# Substitutions in a minibinder against a Rhodospirillales redoxin

The target is a redoxin family protein from Rhodospirillales.

Target sequence: MASRRTLVTIEPPKPVPPLTFTDAEGKPYDLGDFDGRMLLVNLWATWCAPCVAEMPALDRAQQALEAEGWSVLPLSSDRGGKAQVEPFYQRTGLKHLRIWLDPRGAAGRQLGARGLPTTVIIDRQRREVARLEGEAEWDSPDMLARLRALAGG

Starting binder sequence: PLSPEERARLAREALVQELRNNPDFLPYLYHVNAGKDRPYIRAALREVGLDEEFERYIREHAR

The predicted pose of the binder on its target:
Amino acid sequence: MASRRTLVTIEPPKPVPPLTFTDAEGKPYDLGDFDGRMLLVNLWATWCAPCVAEMPALDRAQQALEAEGWSVLPLSSDRGGKAQVEPFYQRTGLKHLRIWLDPRGAAGRQLGARGLPTTVIIDRQRREVARLEGEAEWDSPDMLARLRALAGG
Amino acid sequence: PLSPEERARLAREALVQELRNNPDFLPYLYHVNAGKDRPYIRAALREVGLDEEFERYIREHAR
């Protein structure tokens, strides 16, 4: 059986509906604010133990991929928003990820996520090209190579 | 780096906060865990007195 921790390629790439979310200060964003970039959209919450487990790897993946035209977007569905998420970032020492908030869980519904964590790879034309259900070692050499290949390597 | 025990404790504490602040959270909790039984979730539900209600929800929506 194939591992559930492997990125599943979406062929053909699937258009992503408009997603809206905010930064820690409540400023609204959508995917159009990231046009021209590859996106790693991670759906998570502070109450989700496997989500918490992978956050350091996502932070290191952002550091590794930022200069290559990637943005890692961990969208929190914590209903308390910043008040729940910011202390988590401080306690865990995340250095490269920004705080992104989606307290109503809208992105998960729009992306058809079946659970947390779920990670969706979105290409530069706002199309889903792969997804992974569950946690992963996002900064492993094998995973980084797969992500780079999706970017048109 | 957080140990597995610390991760579970933080997740349980955050879940208790969510459950107290949002009584409509149970359907969402069921959906995002795909019906999985996790000890820290049961502990949080028990702490806020929602464990029987969640078990009823699971039975009514099991497939």

All structures and binding changes described here are computed predictions, not measurements.

1. In which direction does p.Arg7Lys/p.Tyr40His shift the starting binder's predicted affinity? Downward. In the binder's first helix, Arg7 lies against target Val52 and Ala53. In its third helix, Tyr40 touches target Ala49 and hydrogen-bonds to the backbone of Trp47 and Ala49. Both replacements are shorter and may not reach as far, but the variant cannot be placed reliably on the target, so the cause is unclear. The starting design remains the current lead.

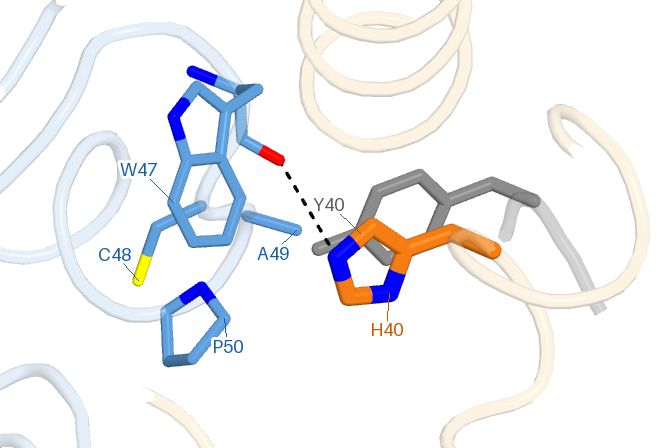
Binder p.Tyr40His beside target Trp47, Ala49 and Pro50, with the old side chain in gray, the new one in orange and target residues in blue. Each close-up shows one of several predicted models, with close polar atoms joined by dashes; a bond that most other predictions lack is treated as absent in the text.

2. Is predicted binding gained or reduced with p.Val32Leu/p.Ala34His? Neither; it is about the same. Val32, in the binder's second helix, touches target Trp47 and Leu116 and forms a backbone-to-backbone hydrogen bond with Leu116. Leucine keeps only the Trp47 contact. In the following loop, His34 adds a hydrogen bond to the backbone of target Arg114, where alanine had no lasting contact. The gain may offset the loss, and neither substitution is kept.

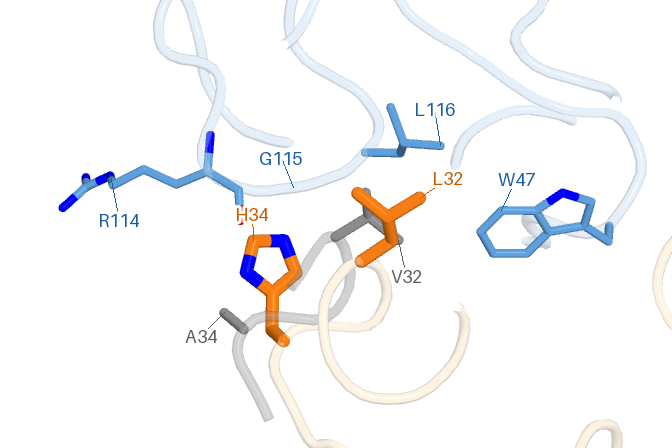
Binder p.Val32Leu/p.Ala34His with target Trp47, Arg114 and Leu116.

3. Is the p.Glu18Tyr/p.Phe25Leu variant predicted to bind worse than the current lead? Yes, worse. The binder's first-helix Glu18 rests against target Trp47, Arg79 and Gln84, hydrogen-bonding to Gln84 and the Arg79 backbone, while second-helix Phe25 also touches Trp47. Tyrosine brings bulk to a polar site and leucine removes an aromatic face. Either could matter, but no dependable bound structure emerges to tell them apart. Both are discarded.

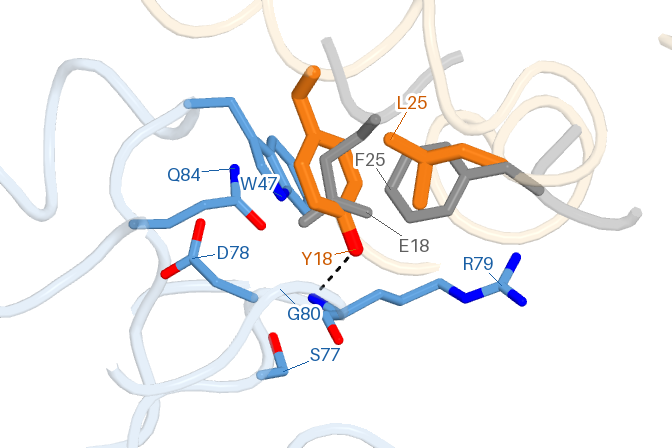
Binder p.Glu18Tyr/p.Phe25Leu with target Trp47, Asp78, Arg79 and Gln84.

4. Would p.Arg7Phe/p.Tyr28Gln hurt the binder's grip on the target? No, it is predicted to improve it. Phe7 keeps arginine's contacts with target Val52 and Ala53 and extends to Pro56 and Thr92, a largely nonpolar patch that plausibly suits the ring. In the second helix, Gln28 gives up tyrosine's contact with target Trp47 and hydrogen bond to Ser77, only grazing Ser77 and Arg79. Binder Glu18 loses its hold on target Arg79 but also escapes the like charge of Asp78. The credit cannot be divided, and both substitutions enter the current lead.

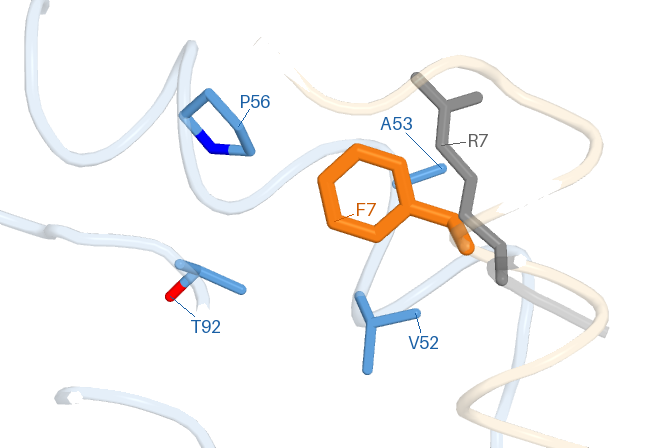
Binder p.Arg7Phe with target Val52, Ala53, Pro56 and Thr92.

5. Would p.Ala8Gly/p.Arg9Phe disrupt binding? Yes, binding is predicted to suffer. In the binder's first helix, Ala8 just brushes target Ala49, and Arg9 sits near the positive charge of target Arg91. Removing that repulsion might seem helpful, but glycine tends to destabilize helices, and phenylalanine may be poorly placed here. With no reliable model of the complex, both explanations remain guesses. The current lead stands.

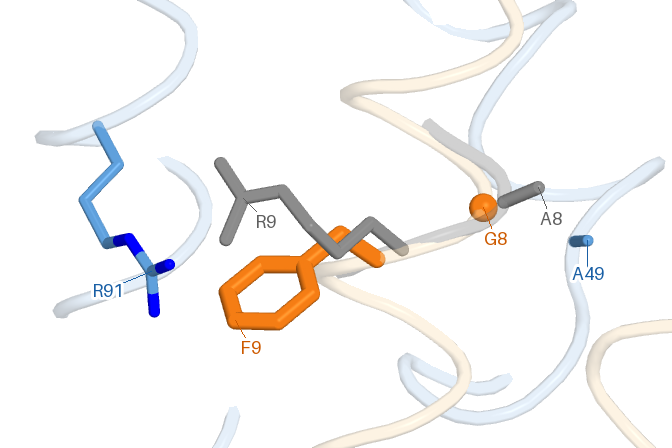
Binder p.Ala8Gly/p.Arg9Phe with target Ala49 and Arg91.

6. Which way does p.Phe7Arg/p.His31Ile move predicted affinity? Downward. The variant removes the binder ring that covers target Val52, Ala53, Pro56 and Thr92, along with a second-helix histidine that lightly touches target Arg114. Its position on the target is uncertain. Since the starting design docks with Arg7, arginine alone is an incomplete explanation; Ile31 or the combination may contribute. Neither substitution is retained.

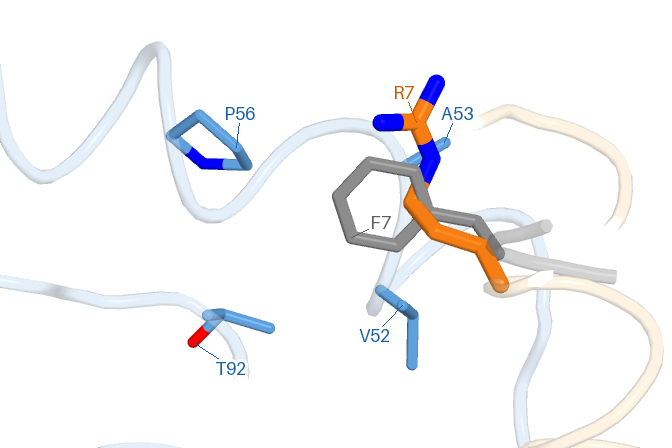
Binder p.Phe7Arg beside target Val52, Ala53, Pro56 and Thr92.

7. Does p.Pro1Gly gain or lose predicted binding? Neither; it is essentially unchanged. The binder's first residue makes no persistent target contact as proline or as glycine, so extra flexibility at this tip probably matters little. Binder Arg9 no longer lies close to target Arg91, without evident benefit. The current lead keeps Pro1.

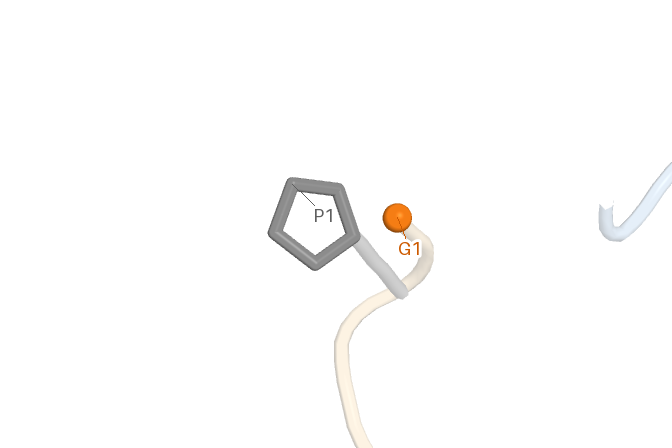
Binder p.Pro1Gly, with no target residue near enough to be drawn.

8. Is p.Leu10Phe/p.Leu15Lys expected to bind worse than the current lead? Yes, far worse. Both leucines belong to the binder's first helix, with Leu10 against target Arg91 and Leu15 against Trp47. Lysine puts a charge where a hydrophobic side chain meets the indole ring, and phenylalanine may crowd its site. The variant has no trustworthy docked position, so the loss cannot be pinned on either substitution. Both leucines stay.

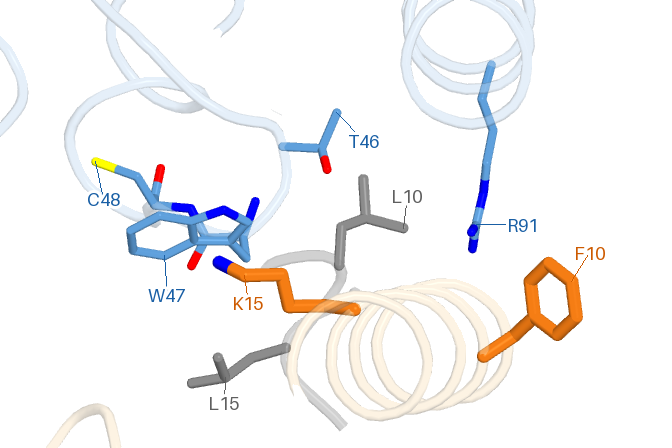
Binder p.Leu10Phe/p.Leu15Lys, superposed on the earlier design's pose, with target Thr46, Trp47, Cys48 and Arg91.

9. Would p.Phe7Arg/p.Phe25Pro loosen the binder's grip? No, predicted binding holds about steady. Arg7 retains target Val52 and Ala53 but not Pro56 or Thr92, and Pro25 gives up the contact with Trp47. However, the binder shifts on the target. Its Gln28 now meets Trp47, its Glu18 and His31 hydrogen-bond to the backbones of target Arg79 and Arg114 respectively, and its Arg9 moves away from target Arg91. These adjustments may compensate for the missing rings. The variant is not adopted.

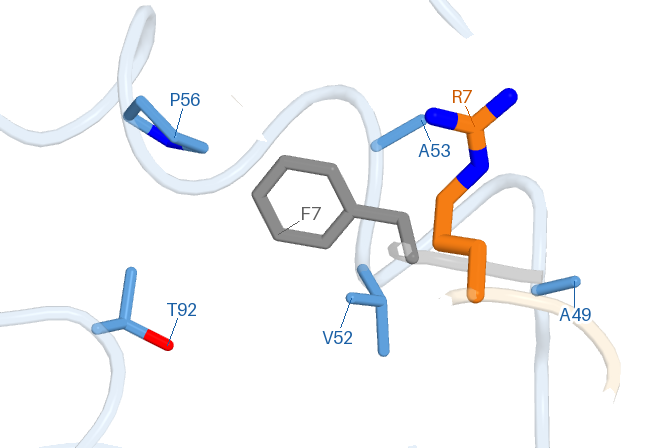
Binder p.Phe7Arg with target Ala49, Val52, Ala53, Pro56 and Thr92.

10. Would p.Tyr40Glu interfere with binding? No, predicted binding looks undisturbed. Glu40 still touches target Ala49 but lacks tyrosine's hydrogen bonds to the Trp47 and Ala49 backbone. Those bonds therefore appear dispensable in this design, which also cautions against blaming their loss for the result of variant 1. The current lead keeps Tyr40.

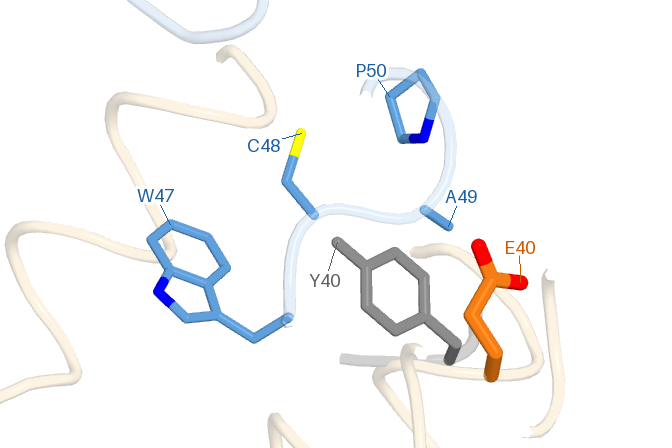
Binder p.Tyr40Glu with target Trp47, Cys48, Ala49 and Pro50.

11. In which direction does p.Leu10Glu/p.Arg38Met shift affinity? Downward, by prediction. Binder Leu10 leans on target Arg91, and Arg38, in the loop before the third helix, leans on target Pro50. Glutamate could in principle pair with Arg91, and methionine could suit a proline ring, yet no convincing complex forms in the model. Position 10 may need leucine's nonpolar shape, though the substitution at 38 could equally be responsible. Both are dropped.

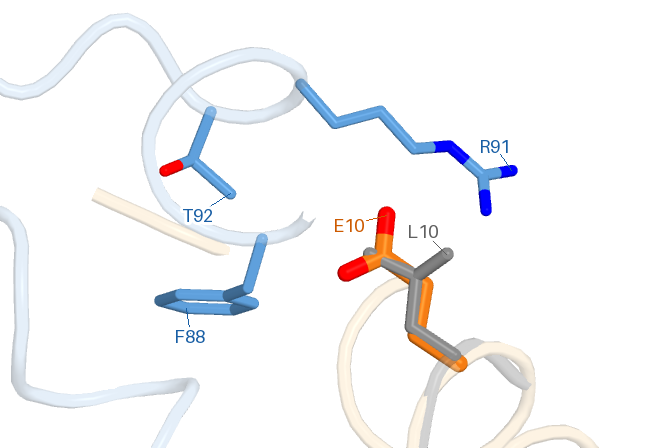
Binder p.Leu10Glu, superposed on the earlier design's pose, with target Phe88, Arg91 and Thr92.

12. Is predicted binding gained or reduced with p.Ala14Gly/p.Arg38Tyr? Reduced. The methyl group of Ala14, in the binder's first helix, fits against target Thr46 and Trp47, whereas glycine only skims these and Gln84. Tyr38 likewise makes fainter contact with target Pro50 than arginine does. Binder Leu2 and Leu10 pick up target Arg91 and Phe88 respectively, but Glu18 again nears the like charge of target Asp78. Looser packing at the substituted sites is a likely cause, and the current lead is unchanged.

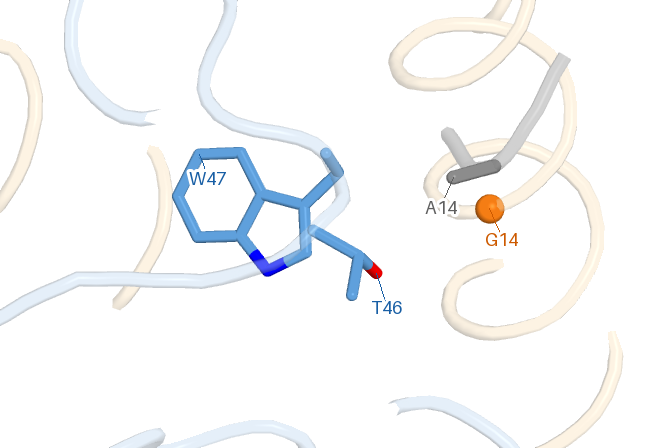
Binder p.Ala14Gly with target Thr46 and Trp47.

13. Is the p.Phe7Ala/p.Asn33Phe variant predicted to bind worse than the current lead? No, far better. In the loop after the binder's second helix, Asn33 scarcely reaches target Trp47, while Phe33 settles against it. Ala7 gives up target Pro56 and Thr92 but keeps Val52 and Ala53. Binder Leu2 and Leu10 now also meet Val52, and Glu18 regains target Arg79. The new ring probably buries more of the tryptophan, and the smaller residue at 7 may let its neighbors close in, though neither substitution is tested alone. This variant becomes the current lead.

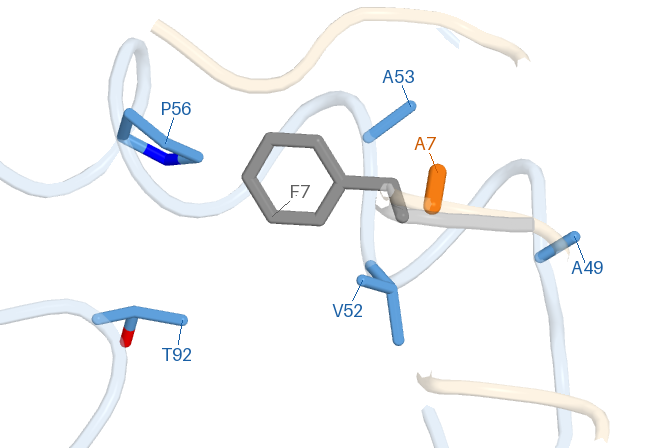
Binder p.Phe7Ala with target Ala49, Val52, Ala53, Pro56 and Thr92.

14. Would p.Phe25Ala hurt the binder's grip? Yes, it is predicted to weaken it. Phe25 now lies against both target Trp47 and Arg79, and alanine holds neither. The salt bridge from binder Asp24 to Arg79 disappears, as does Ala7's contact with target Val52. New contacts from binder Leu2, Glu18 and Gln28 to target Ala53, Arg79 and Trp47 respectively do not make up the difference. The ring seems valuable in this arrangement, although variant 9 does without it in a shifted pose. Phe25 stays.

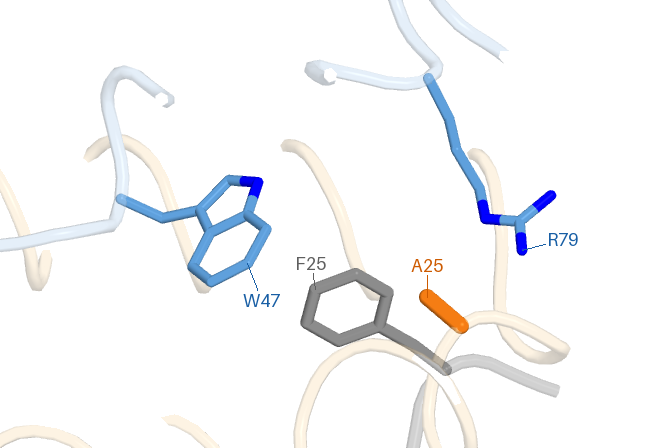
Binder p.Phe25Ala with target Trp47 and Arg79.

15. Would p.Leu2Ile/p.Gln28Leu disrupt binding? No, predicted binding is comparable. Near the binder's N-terminus, Ile2 keeps leucine's contacts with target Val52 and Pro56 and adds Thr92. Leu28 trades glutamine's hydrogen bond to target Arg79 for nonpolar contact with Trp47. A conservative swap and a roughly even trade would fit the result. Neither is carried forward.

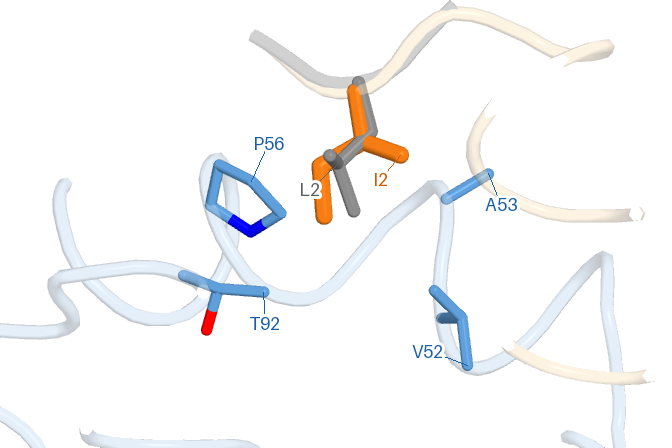
Binder p.Leu2Ile with target Val52, Ala53, Pro56 and Thr92.

16. Which way does p.Ala7Gly/p.Glu18Trp move predicted affinity? Sharply downward. Glycine removes the methyl group that touches target Val52 and Ala53 and may loosen the binder's first helix. Tryptophan removes Glu18's repulsion with target Asp78 but puts a large ring where glutamate fits against Trp47 and Arg79. As with Tyr18 in variant 3, no reliable complex results. This suggests that position 18 dislikes aromatic bulk, though each case includes another substitution. The current lead stands.

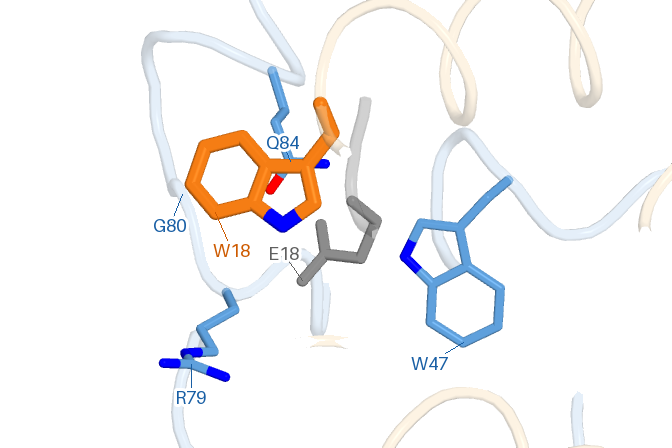
Binder p.Glu18Trp with target Trp47, Arg79, Gly80 and Gln84.

17. Is predicted binding gained or reduced with p.Ala34Gly? Gained. Neither alanine nor glycine at this binder loop position makes lasting contact with the target, and elsewhere binder Leu10 loses its contact with target Arg91, so the contacts do not explain the improvement. Glycine may allow a backbone shape that helps seat neighboring Phe33. The substitution joins the current lead.

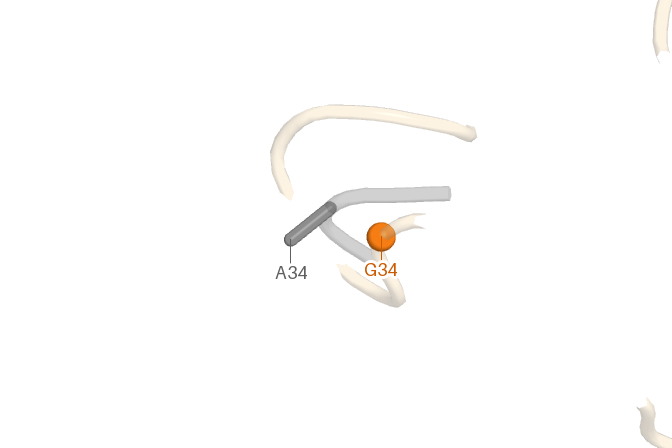
Binder p.Ala34Gly, with no target residue within drawing range.

The best design overall is variant 17, p.Arg7Ala/p.Tyr28Gln/p.Asn33Phe/p.Ala34Gly relative to the start. It is predicted to bind far better than the starting binder, and its interface is modelled with confidence.

Final binder sequence: PLSPEEAARLAREALVQELRNNPDFLPQLYHVFGGKDRPYIRAALREVGLDEEFERYIREHAR

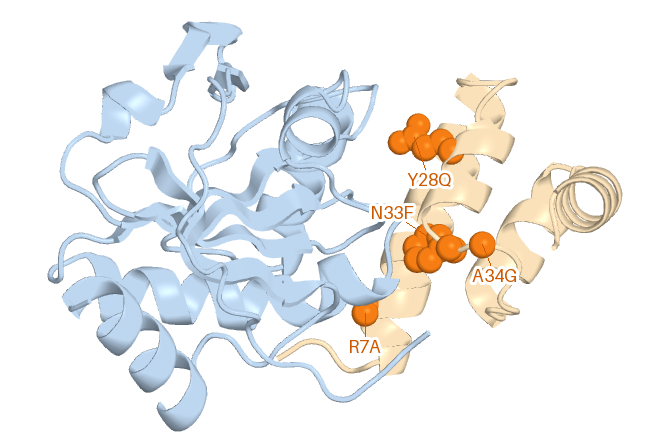
The whole final complex, with the target in pale blue, the binder in pale orange and side chains that differ from the start as orange spheres.

The predictions favor a binder that surrounds target Trp47 with mostly nonpolar side chains: small Ala11 and Ala14, aliphatic Leu15 and Val32, and aromatic Phe25 and Phe33. Binder Val32 also reaches target Leu116, and Phe33 reaches Cys48 and Pro50, with a flexible glycine favored beside it at 34. The target patch around Val52, Ala53 and Pro56 is well served by a small residue at binder position 7 flanked by aliphatic residues at 2 and 10.

At the polar rim, the favored design pairs binder Glu13 with target Arg91 and Asp24 with Arg79, rests Asn22 against Arg79, and hydrogen-bonds Glu18 to target Gln84 despite nearby Asp78. Binder positions 1, 28 and 40 appear more tolerant.

The predictions disfavor trimming binder Phe25 to alanine. On the weaker evidence of paired substitutions, they also argue against glycine in the first helix, aromatic bulk at 18, a charge at 15, and replacing Leu10 or Arg38.